# Shaping a minibinder for a sterol-binding domain

The starting design is a 94-residue minibinder with no reliably predicted position on its target, an SCP2 sterol-binding domain-containing protein from Streptomyces. Every structure and binding effect described here is computed, not measured.

Target sequence: MTSPTAATPSATPPGQVGNLQFLTEEYFRHFAALAEALPRIERANVDVHYAVHQAPGGDIDYSLRIRSGRVARIGLGALKRPNLRISVHYEDLRDLHTGRQHPAAAFMKGVMKVAGDRAALMDLMLVLQTAQYQQLMARLAQETNHG

Starting design: MSKKELKKELIKFLEKIEKQSGSAKSKKIIKILHYLFVIVAMAPDDDKKVLKIVKKAIKKLEKGDVDVFDEVMDELRKVLKESKDDEYIEFSIN

Folding the sequences together gives this model.
């Protein structure tokens, strides 16, 4: 257990809903609940496999299935035939999630490797650019323990 | 017009617009430039159709036309749907 002496002067004790651990099953369940606010975008249908390297507990695979711009499934586990595969180091993904690193800077540094169908990437970006998605990510960042 | 040259043009434009005030228009342009950069990074080096569409989009954005995004995405989607051989593309600026 890490000492709270340097991190957050107003930290809430563990056991609160707002203390989700990043990229756990509980985190993804909350992600899915918040994602109910996403708008319908009929053309946005994509299966994404995230391969996250060098996480504290080892590499993490998680998947995101988007249907009509909404989250049909998000959770741990790989996909056999994703439209997109995204590889990223854990610390870089965490920095993107917390806002420490801007998406443009991350792409310029090559911190994310994207493979797959280019049209599928465009479909994913239709969802990511919505105000509702930005609000979802902001809420998640506030409720997640980033260590 | 090469992929490298277009990526440099996008970066230069991004740097220019970031120096301006944080207006709603400037924020929208920055968002569009980020997505165009990703699309260019995924394109094969000699994909003239994708690069031409992106170059046209940059010209419209330079004129302040922020409503270009839907048009550009529709054009790119049509071209990219006809290409099925891009299984893996790394995004790196090394």
């Amino acid at each position: 257990m890490t000492s709270p002496t340097a991190a957050t002067p107003s930290a809430t004790p563990p056991g609160q809903v707002g203390n989700l651990q990043f990229l756990t099953e509980e985190y993804f369940r909350h992600f899915a609940a918040l994602a109910e606010a996403l708008p319908r975008i009929e053309r946005a249908n994509v299966d994404v496999h995230y391969a996250v390297h060098q996480a504290p507990g080892g590499d993490i695979d998680y998947s995101l299935r988007i249907r009509s711009g909404r989250v049909a499934r998000i959770g741990l586990g790989a996909l056999k035939r994703p439209n997109l595969r995204i590889s990223v180091h854990y610390e870089d993904l965490r920095d993107l999630h917390t806002g420490r690193q801007h998406p443009a800077a991350a792409f310029m540094k090559g911190v994310m490797k994207v493979a797959g169908d280019r049209a599928a990437l465009m479909d994913l970006m239709l969802v990511l650019q919505t105000a509702q998605y930005q609000q979802l990510m902001a809420r998640l960042a506030q409720e997640t323990n980033h260590g | 017009m090469s992929k490298k040259e277009l990526k440099k043009e996008l970066i230069k434009f991004l740097e220019k617009i970031e120096k301006q005030s944080g207006s709603a228009k400037s924020k929208k342009i920055i968002k569009i430039l980020h997505y165009l950069f990703v699309i260019v990074a995924m394109a094969p080096d000699d994909d003239k159709k994708v690069l031409k569409i992106v170059k046209k989009a940059i010209k419209k954005l330079e004129k302040g036309d922020v409503d270009v995004f839907d048009e550009v995405m529709d054009e790119l989607r049509k071209v990219l749907k006809e290409s099925k051989d891009d299984e893996y593309i790394e995004f790196s600026i090394n």

Each step mutates the working design, the best so far, and is compared with it. Residues belong to the binder unless marked as the target's.

## The tail and the helices

Q: What does I39→F + F69→A + I93→F do, changing helix 2, helix 4 and the tail loop?

A: The variant is predicted to bind more weakly and is dropped. It redistributes aromatic bulk, but neither design has a dependable pose, so contacts cannot explain the loss.

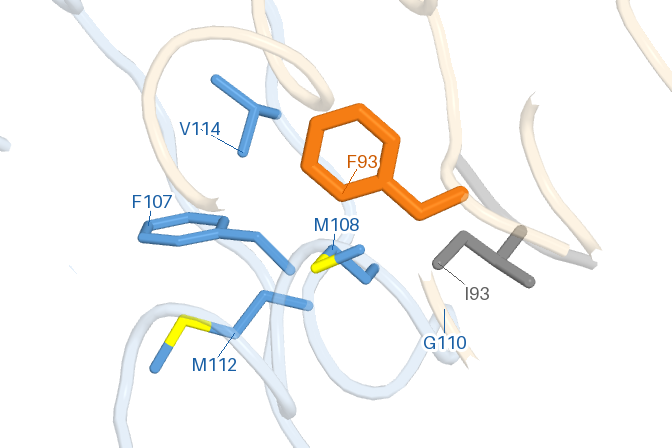
I93→F near target F107 and M108, with the old binder laid onto the new pose (old side chain gray, new orange, target blue). These views use one predicted model apiece and draw its polar contacts as dashes; the text goes by what most predictions agree on, which may be fewer bonds.

Q: How about M42→F + D86→Q, enlarging a helix 2 side chain and removing a loop charge?

A: This is predicted to be damaging, and the starting design stays. The binder's position remains uncertain, as does the cause.

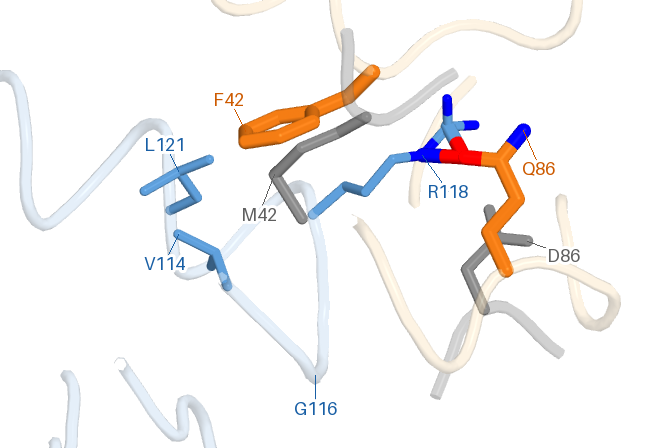
M42→F + D86→Q with target V114, G116, R118 and L121.

Q: What if helix 4 loses two charged side chains through D70→G + R77→A?

A: Tighter binding is predicted, and both mutations carry forward. A pose emerges in which A77 grazes target R43 and M122, while G70 makes no lasting contact. Removing a long, positive side chain near target R43 may relieve crowding or repulsion, though neither mutation is tested alone.

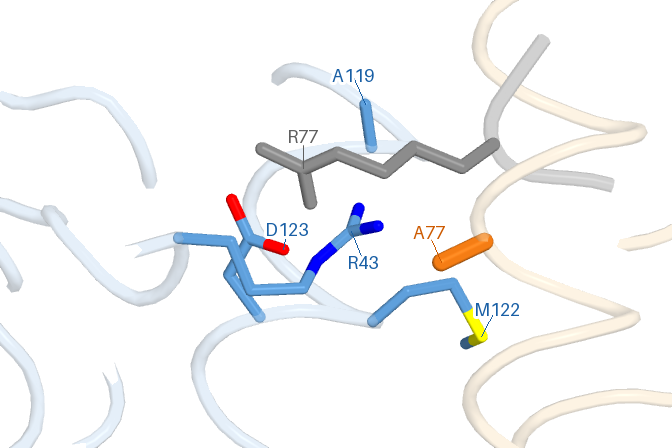
R77→A with target R43, A119, M122 and D123.

Q: What follows from H34→Q + L80→M + K84→S + I93→P?

A: This design is predicted to bind far more tightly, and all four are kept. The pose shifts. In the tail, I93 only brushes target K109 and G110, whereas P93 rests against target F107 and M108, nonpolar partners that suit its ring. On helix 2, Q34 exchanges histidine's contact with target P103 for a hydrogen bond to target H102 and packing against target A105 and M108. On helix 4, M80 keeps target M122 but loses target R118, and loop position 84 has no steady partner either way.

Unmutated residues move too: F37 switches from target F107 to M108, V38 switches from target L121 to A104, I11 leaves target M108, and M42 gains a backbone hydrogen bond with target R118. The benefit may come from this whole rearrangement.

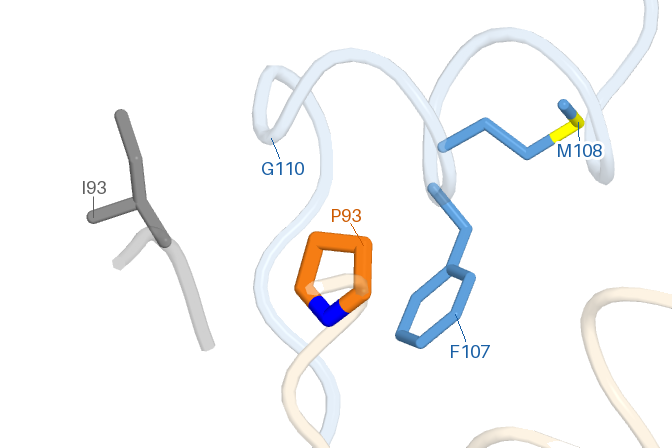
I93→P near target F107, M108 and G110, with the old binder laid onto the new pose.

## Helices 1 and 2

Q: What happens when Y35→D alone puts a small acid on helix 2?

A: It is predicted to be advantageous and joins the working design. Tyrosine lies against target H102, M125 and Q129, while aspartate keeps target M125 and hydrogen-bonds to target H102. A directed polar bond seems to suit this histidine better than aromatic bulk. Meanwhile Q34 settles against target H102 and A77 against target L126, although K78 nears the like-charged target R43.

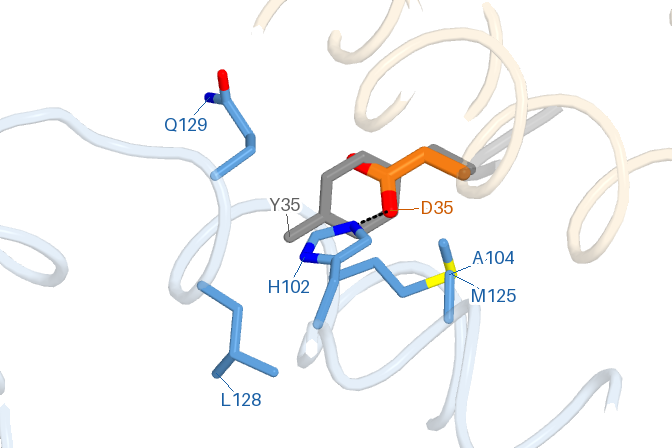
Y35→D with target H102, M125 and Q129.

Q: Does L10→I in helix 1 make a difference?

A: It is predicted to be tolerated, with about the same binding, and is not adopted. Neither isomer steadily touches the target, which probably explains the indifference.

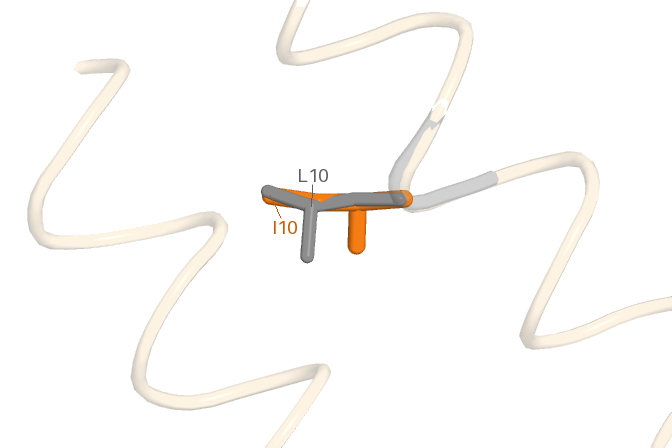
L10→I, with no target residue near enough to draw.

Q: How does Q34→N + I39→E + K78→R + F91→Y fare?

A: Predicted binding is much weaker, so the set is discarded. No reliable pose remains. In the working design, I39 lies on target M122 and M125, and the tail's F91 nestles among target F107, V114 and L121. Burying a charge or a hydroxyl there could be costly. Shortening Q34 may also loosen its contact with target H102, while R78 retains a positive charge at a position facing target R43.

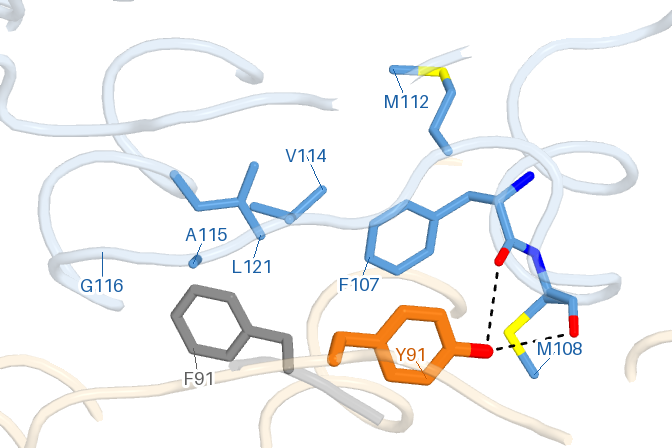
F91→Y with target F107, V114 and L121.

Q: And K31→R + A43→L + L76→Q?

A: The trio is predicted to be severely damaging and is left behind. The pose becomes uncertain. Beforehand, K31 on helix 2 has a backbone hydrogen bond with target H102, loop residue A43 skims target R118, and L76 on helix 4 meets target M122. Making that leucine polar could disturb both helix packing and the interface, but added bulk at the other sites may matter too.

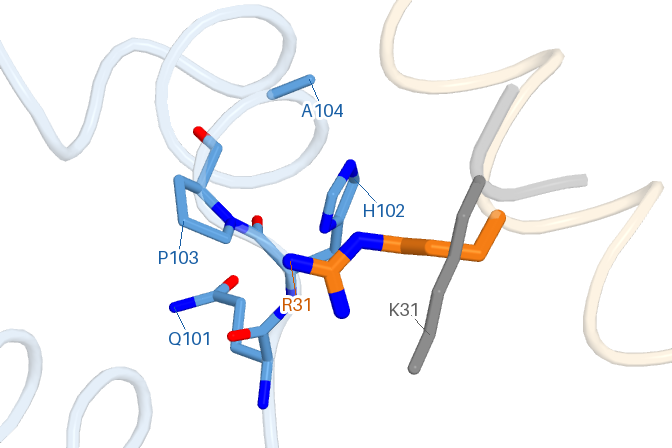
K31→R near target H102 and P103, with the variant laid onto the earlier pose.

Q: What comes of V38→I + A41→T, two modest enlargements on helix 2?

A: Much weaker binding is predicted, and neither is kept. The binder loses its defined position. V38 fits against target A104, F107 and M125, with A41 just reaching target F107. This face may have little room for extra branched bulk or a hydroxyl.

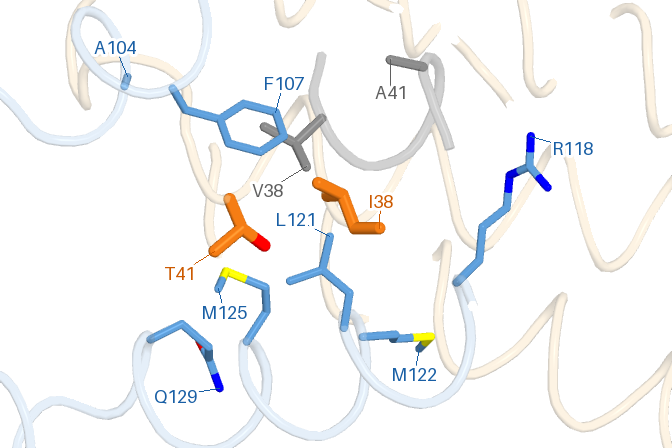
V38→I + A41→T with target A104, F107 and M125.

## Around the target's methionine-bearing helix

Q: What does M42→K + K78→R do?

A: It is predicted to be strongly damaging, so the working design stands. The variant cannot be placed reliably. M42 lies against target R118, L121 and M122, where lysine would bring a positive charge beside an arginine and two nonpolar side chains. That is a plausible cause, but K78→R now appears in two large losses and cannot be cleared.

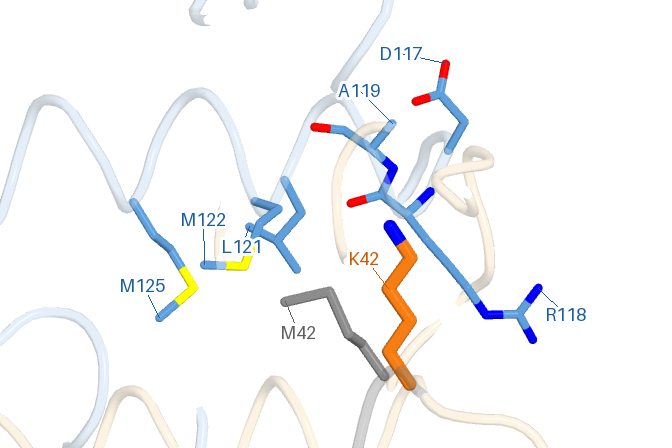
M42→K near target R118, L121 and M122, with the variant laid onto the earlier pose.

Q: What about F37→D + M42→V + M80→Q?

A: This variant is predicted to bind far more weakly and is set aside. It has no clear pose. F37 covers target M108 and M80 meets target M122, so polar replacements probably sacrifice hydrophobic packing on both methionines. Valine also shortens the reach of position 42.

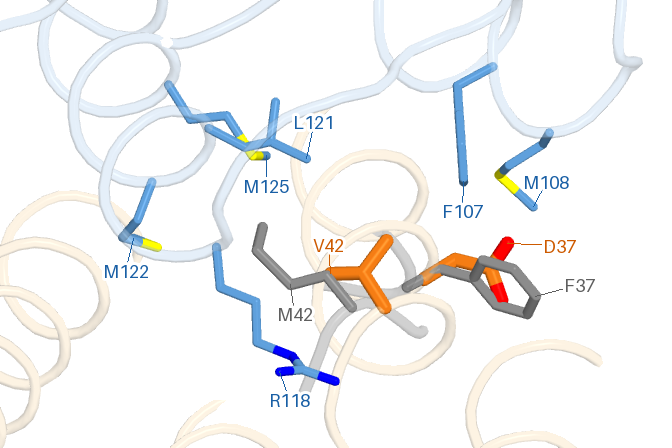
M42→V + F37→D near target M108, L121 and M122, with the variant laid onto the earlier pose.

## The strand edge and helix 4

Q: Where does K78→L + E90→Y + F91→Y lead?

A: To far weaker predicted binding, and nothing carries forward. The pose is again unresolved. In the working design, K78 touches target R43 and E90 brushes target V114 and A115, while F91 packs extensively and pairs its backbone with that of target V114. Both variants containing F91→Y fare badly, suggesting that its hydroxyl fits poorly, though neither isolates it.

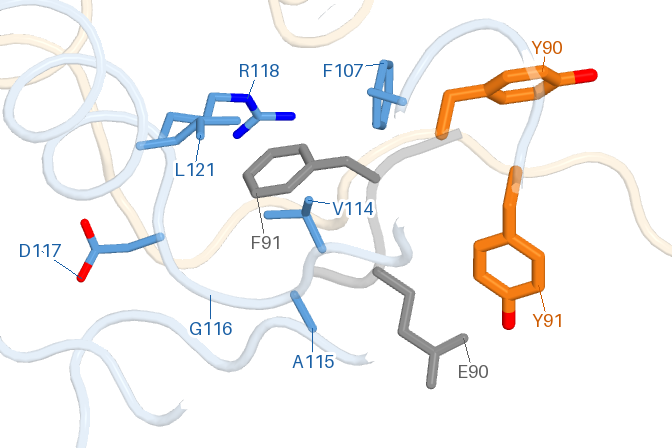
F91→Y + E90→Y near target F107, V114 and A115, with the variant laid onto the earlier pose.

Q: What is the effect of M42→I + D74→E + K78→D + Y88→E?

A: The set is predicted to be tolerated, with no clear gain, and is not retained. D78 turns a like-charge encounter with target R43 into a salt bridge, and E88 in the tail adds one to target R85 while staying against target A115 and G116. However, E74 loses aspartate's bridge to target R43. I42 keeps the backbone bond with target R118 but packs only against target L121, and M73 and L76 also leave target M122. The gains and losses appear to cancel.

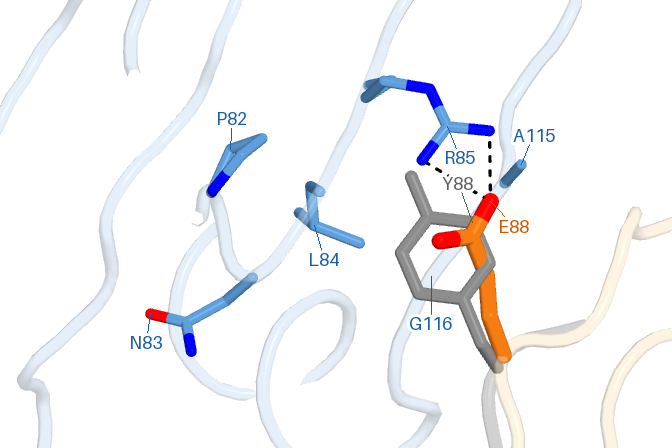
Y88→E with target R85, A115 and G116.

Q: What if L76→Y + P93→F introduces two aromatic rings?

A: The pair is predicted to be highly damaging and is dropped. No dependable pose survives. L76 sits against target M122, and P93 against target F107 and M108. Larger rings may crowd these sites, and losing proline may loosen the tail.

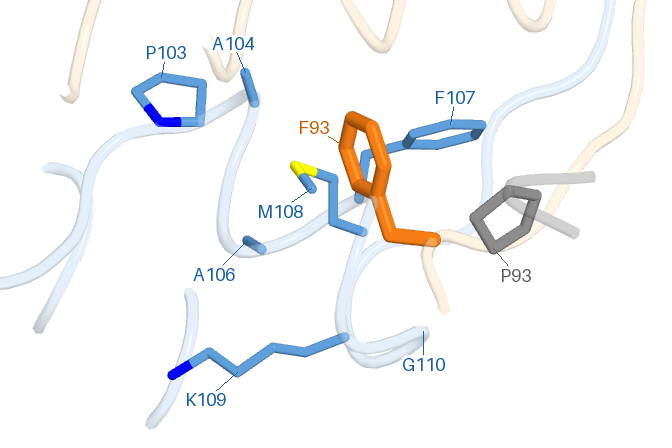
P93→F near target F107 and M108, with the variant laid onto the earlier pose.

Q: How does M42→I + P44→K + M73→L compare?

A: It is predicted to bind more tightly and becomes the working design. On helix 4, L73 keeps methionine's contacts with target M122, M125 and Q129 and adds target L126. S84 gains a hydrogen bond to target D117. I42 retains target L121 and the backbone bond with target R118, though it packs less widely, and L76 eases off target M122. In the loop, K44 lies against target R118 as proline does, despite their like charges. Better hydrophobic coverage and the new bond may outweigh these costs, but no single mutation can claim the gain.

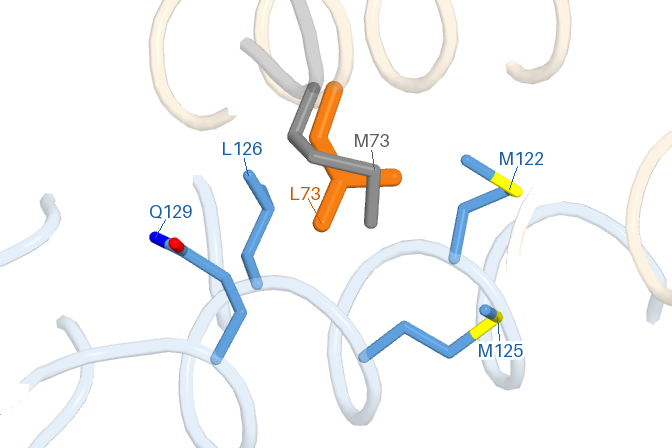
M73→L with target M122, M125, L126 and Q129.

Q: What results from L76→Q + M80→V + I89→L + F91→K?

A: Predicted binding falls sharply, and the set is rejected. The binder no longer has a settled position. I89 and F91 form backbone hydrogen bonds with target G116 and V114, respectively. Other side chains could preserve that pairing in principle, but lysine puts a charge into F91's largely nonpolar seat. The helix 4 mutations may also reduce packing around target M122.

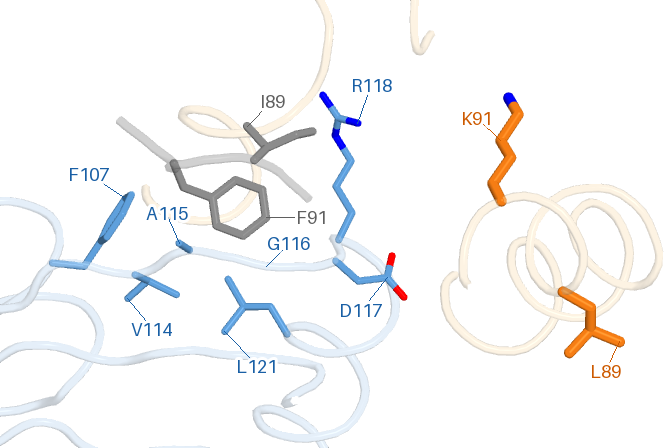
F91→K + I89→L near target F107, V114 and G116, with the variant laid onto the earlier pose.

Q: What happens with Q34→F + A77→K + K81→E + Y88→L?

A: The variant is predicted to bind much more weakly and is not kept. It does gain contacts: K77 forms a salt bridge with target D123 and a hydrogen bond to the backbone of target R43, and D47 pairs with target R118. Yet F34 lacks glutamine's contacts with target A105 and M108, and both K31 and D35 lose their hydrogen bonds with target H102. Position 77 also leaves target L126, L88 gives up target A115, and E81 touches only target A119. The new salt bridges apparently cannot repay these losses.

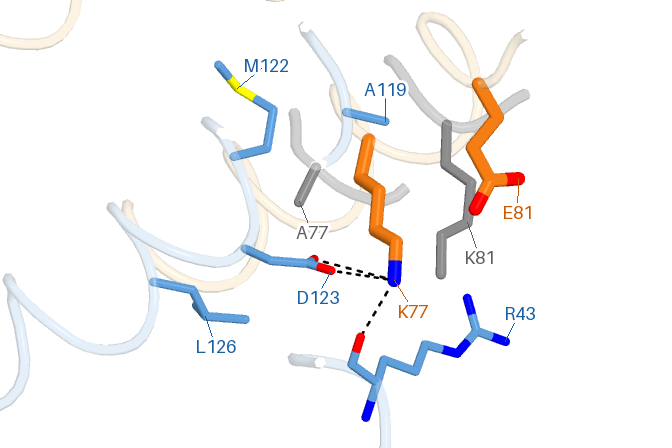
A77→K + K81→E with target R43, A119, M122 and D123.

## The whole interface

The best design carries H34→Q + Y35→D + M42→I + P44→K + D70→G + M73→L + R77→A + L80→M + K84→S + I93→P. Its interface is confidently modelled, and it is predicted to bind far more tightly than the start.

Final design: MSKKELKKELIKFLEKIEKQSGSAKSKKIIKILQDLFVIVAIAKDDDKKVLKIVKKAIKKLEKGDVDVFGEVLDELAKVMKESSDDEYIEFSPN

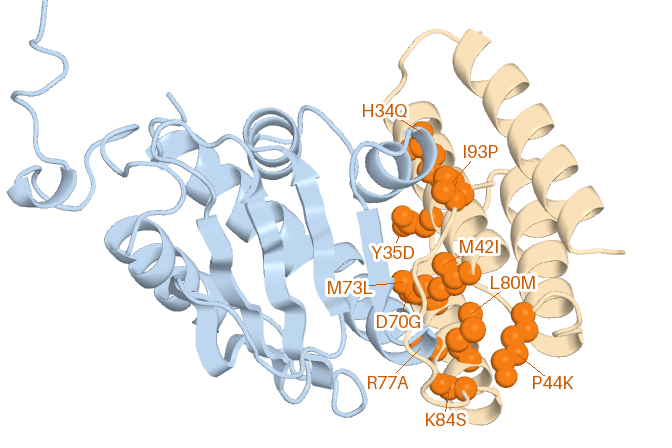
The final complex, with the target pale blue, the binder pale orange and side chains that differ from the start as orange spheres.

The predictions favor closely fitted nonpolar side chains over the target's helices. F37, V38 and P93 cover the patch around target F107 and M108, while I39, I42, L73, A77 and M80 cover target L121, M122, M125 and L126. At target H102 they favor polar partners: K31, Q34 and especially a small hydrogen-bonding residue at 35, where aspartate gives the only gain traced to one mutation. In the tail, they favor I89 and F91 pairing with the target strand through their backbones, with a plain phenyl ring at 91.

The cautions are less certain because they come from combined mutations. The predictions argue against charges at 37, 39, 42 and 91, a hydroxyl at 91, polar replacements at 76 and 80, and extra bulk at 38, 41, 77 and 93. Added salt bridges bring no predicted gain here when existing packing or hydrogen bonds are lost alongside them.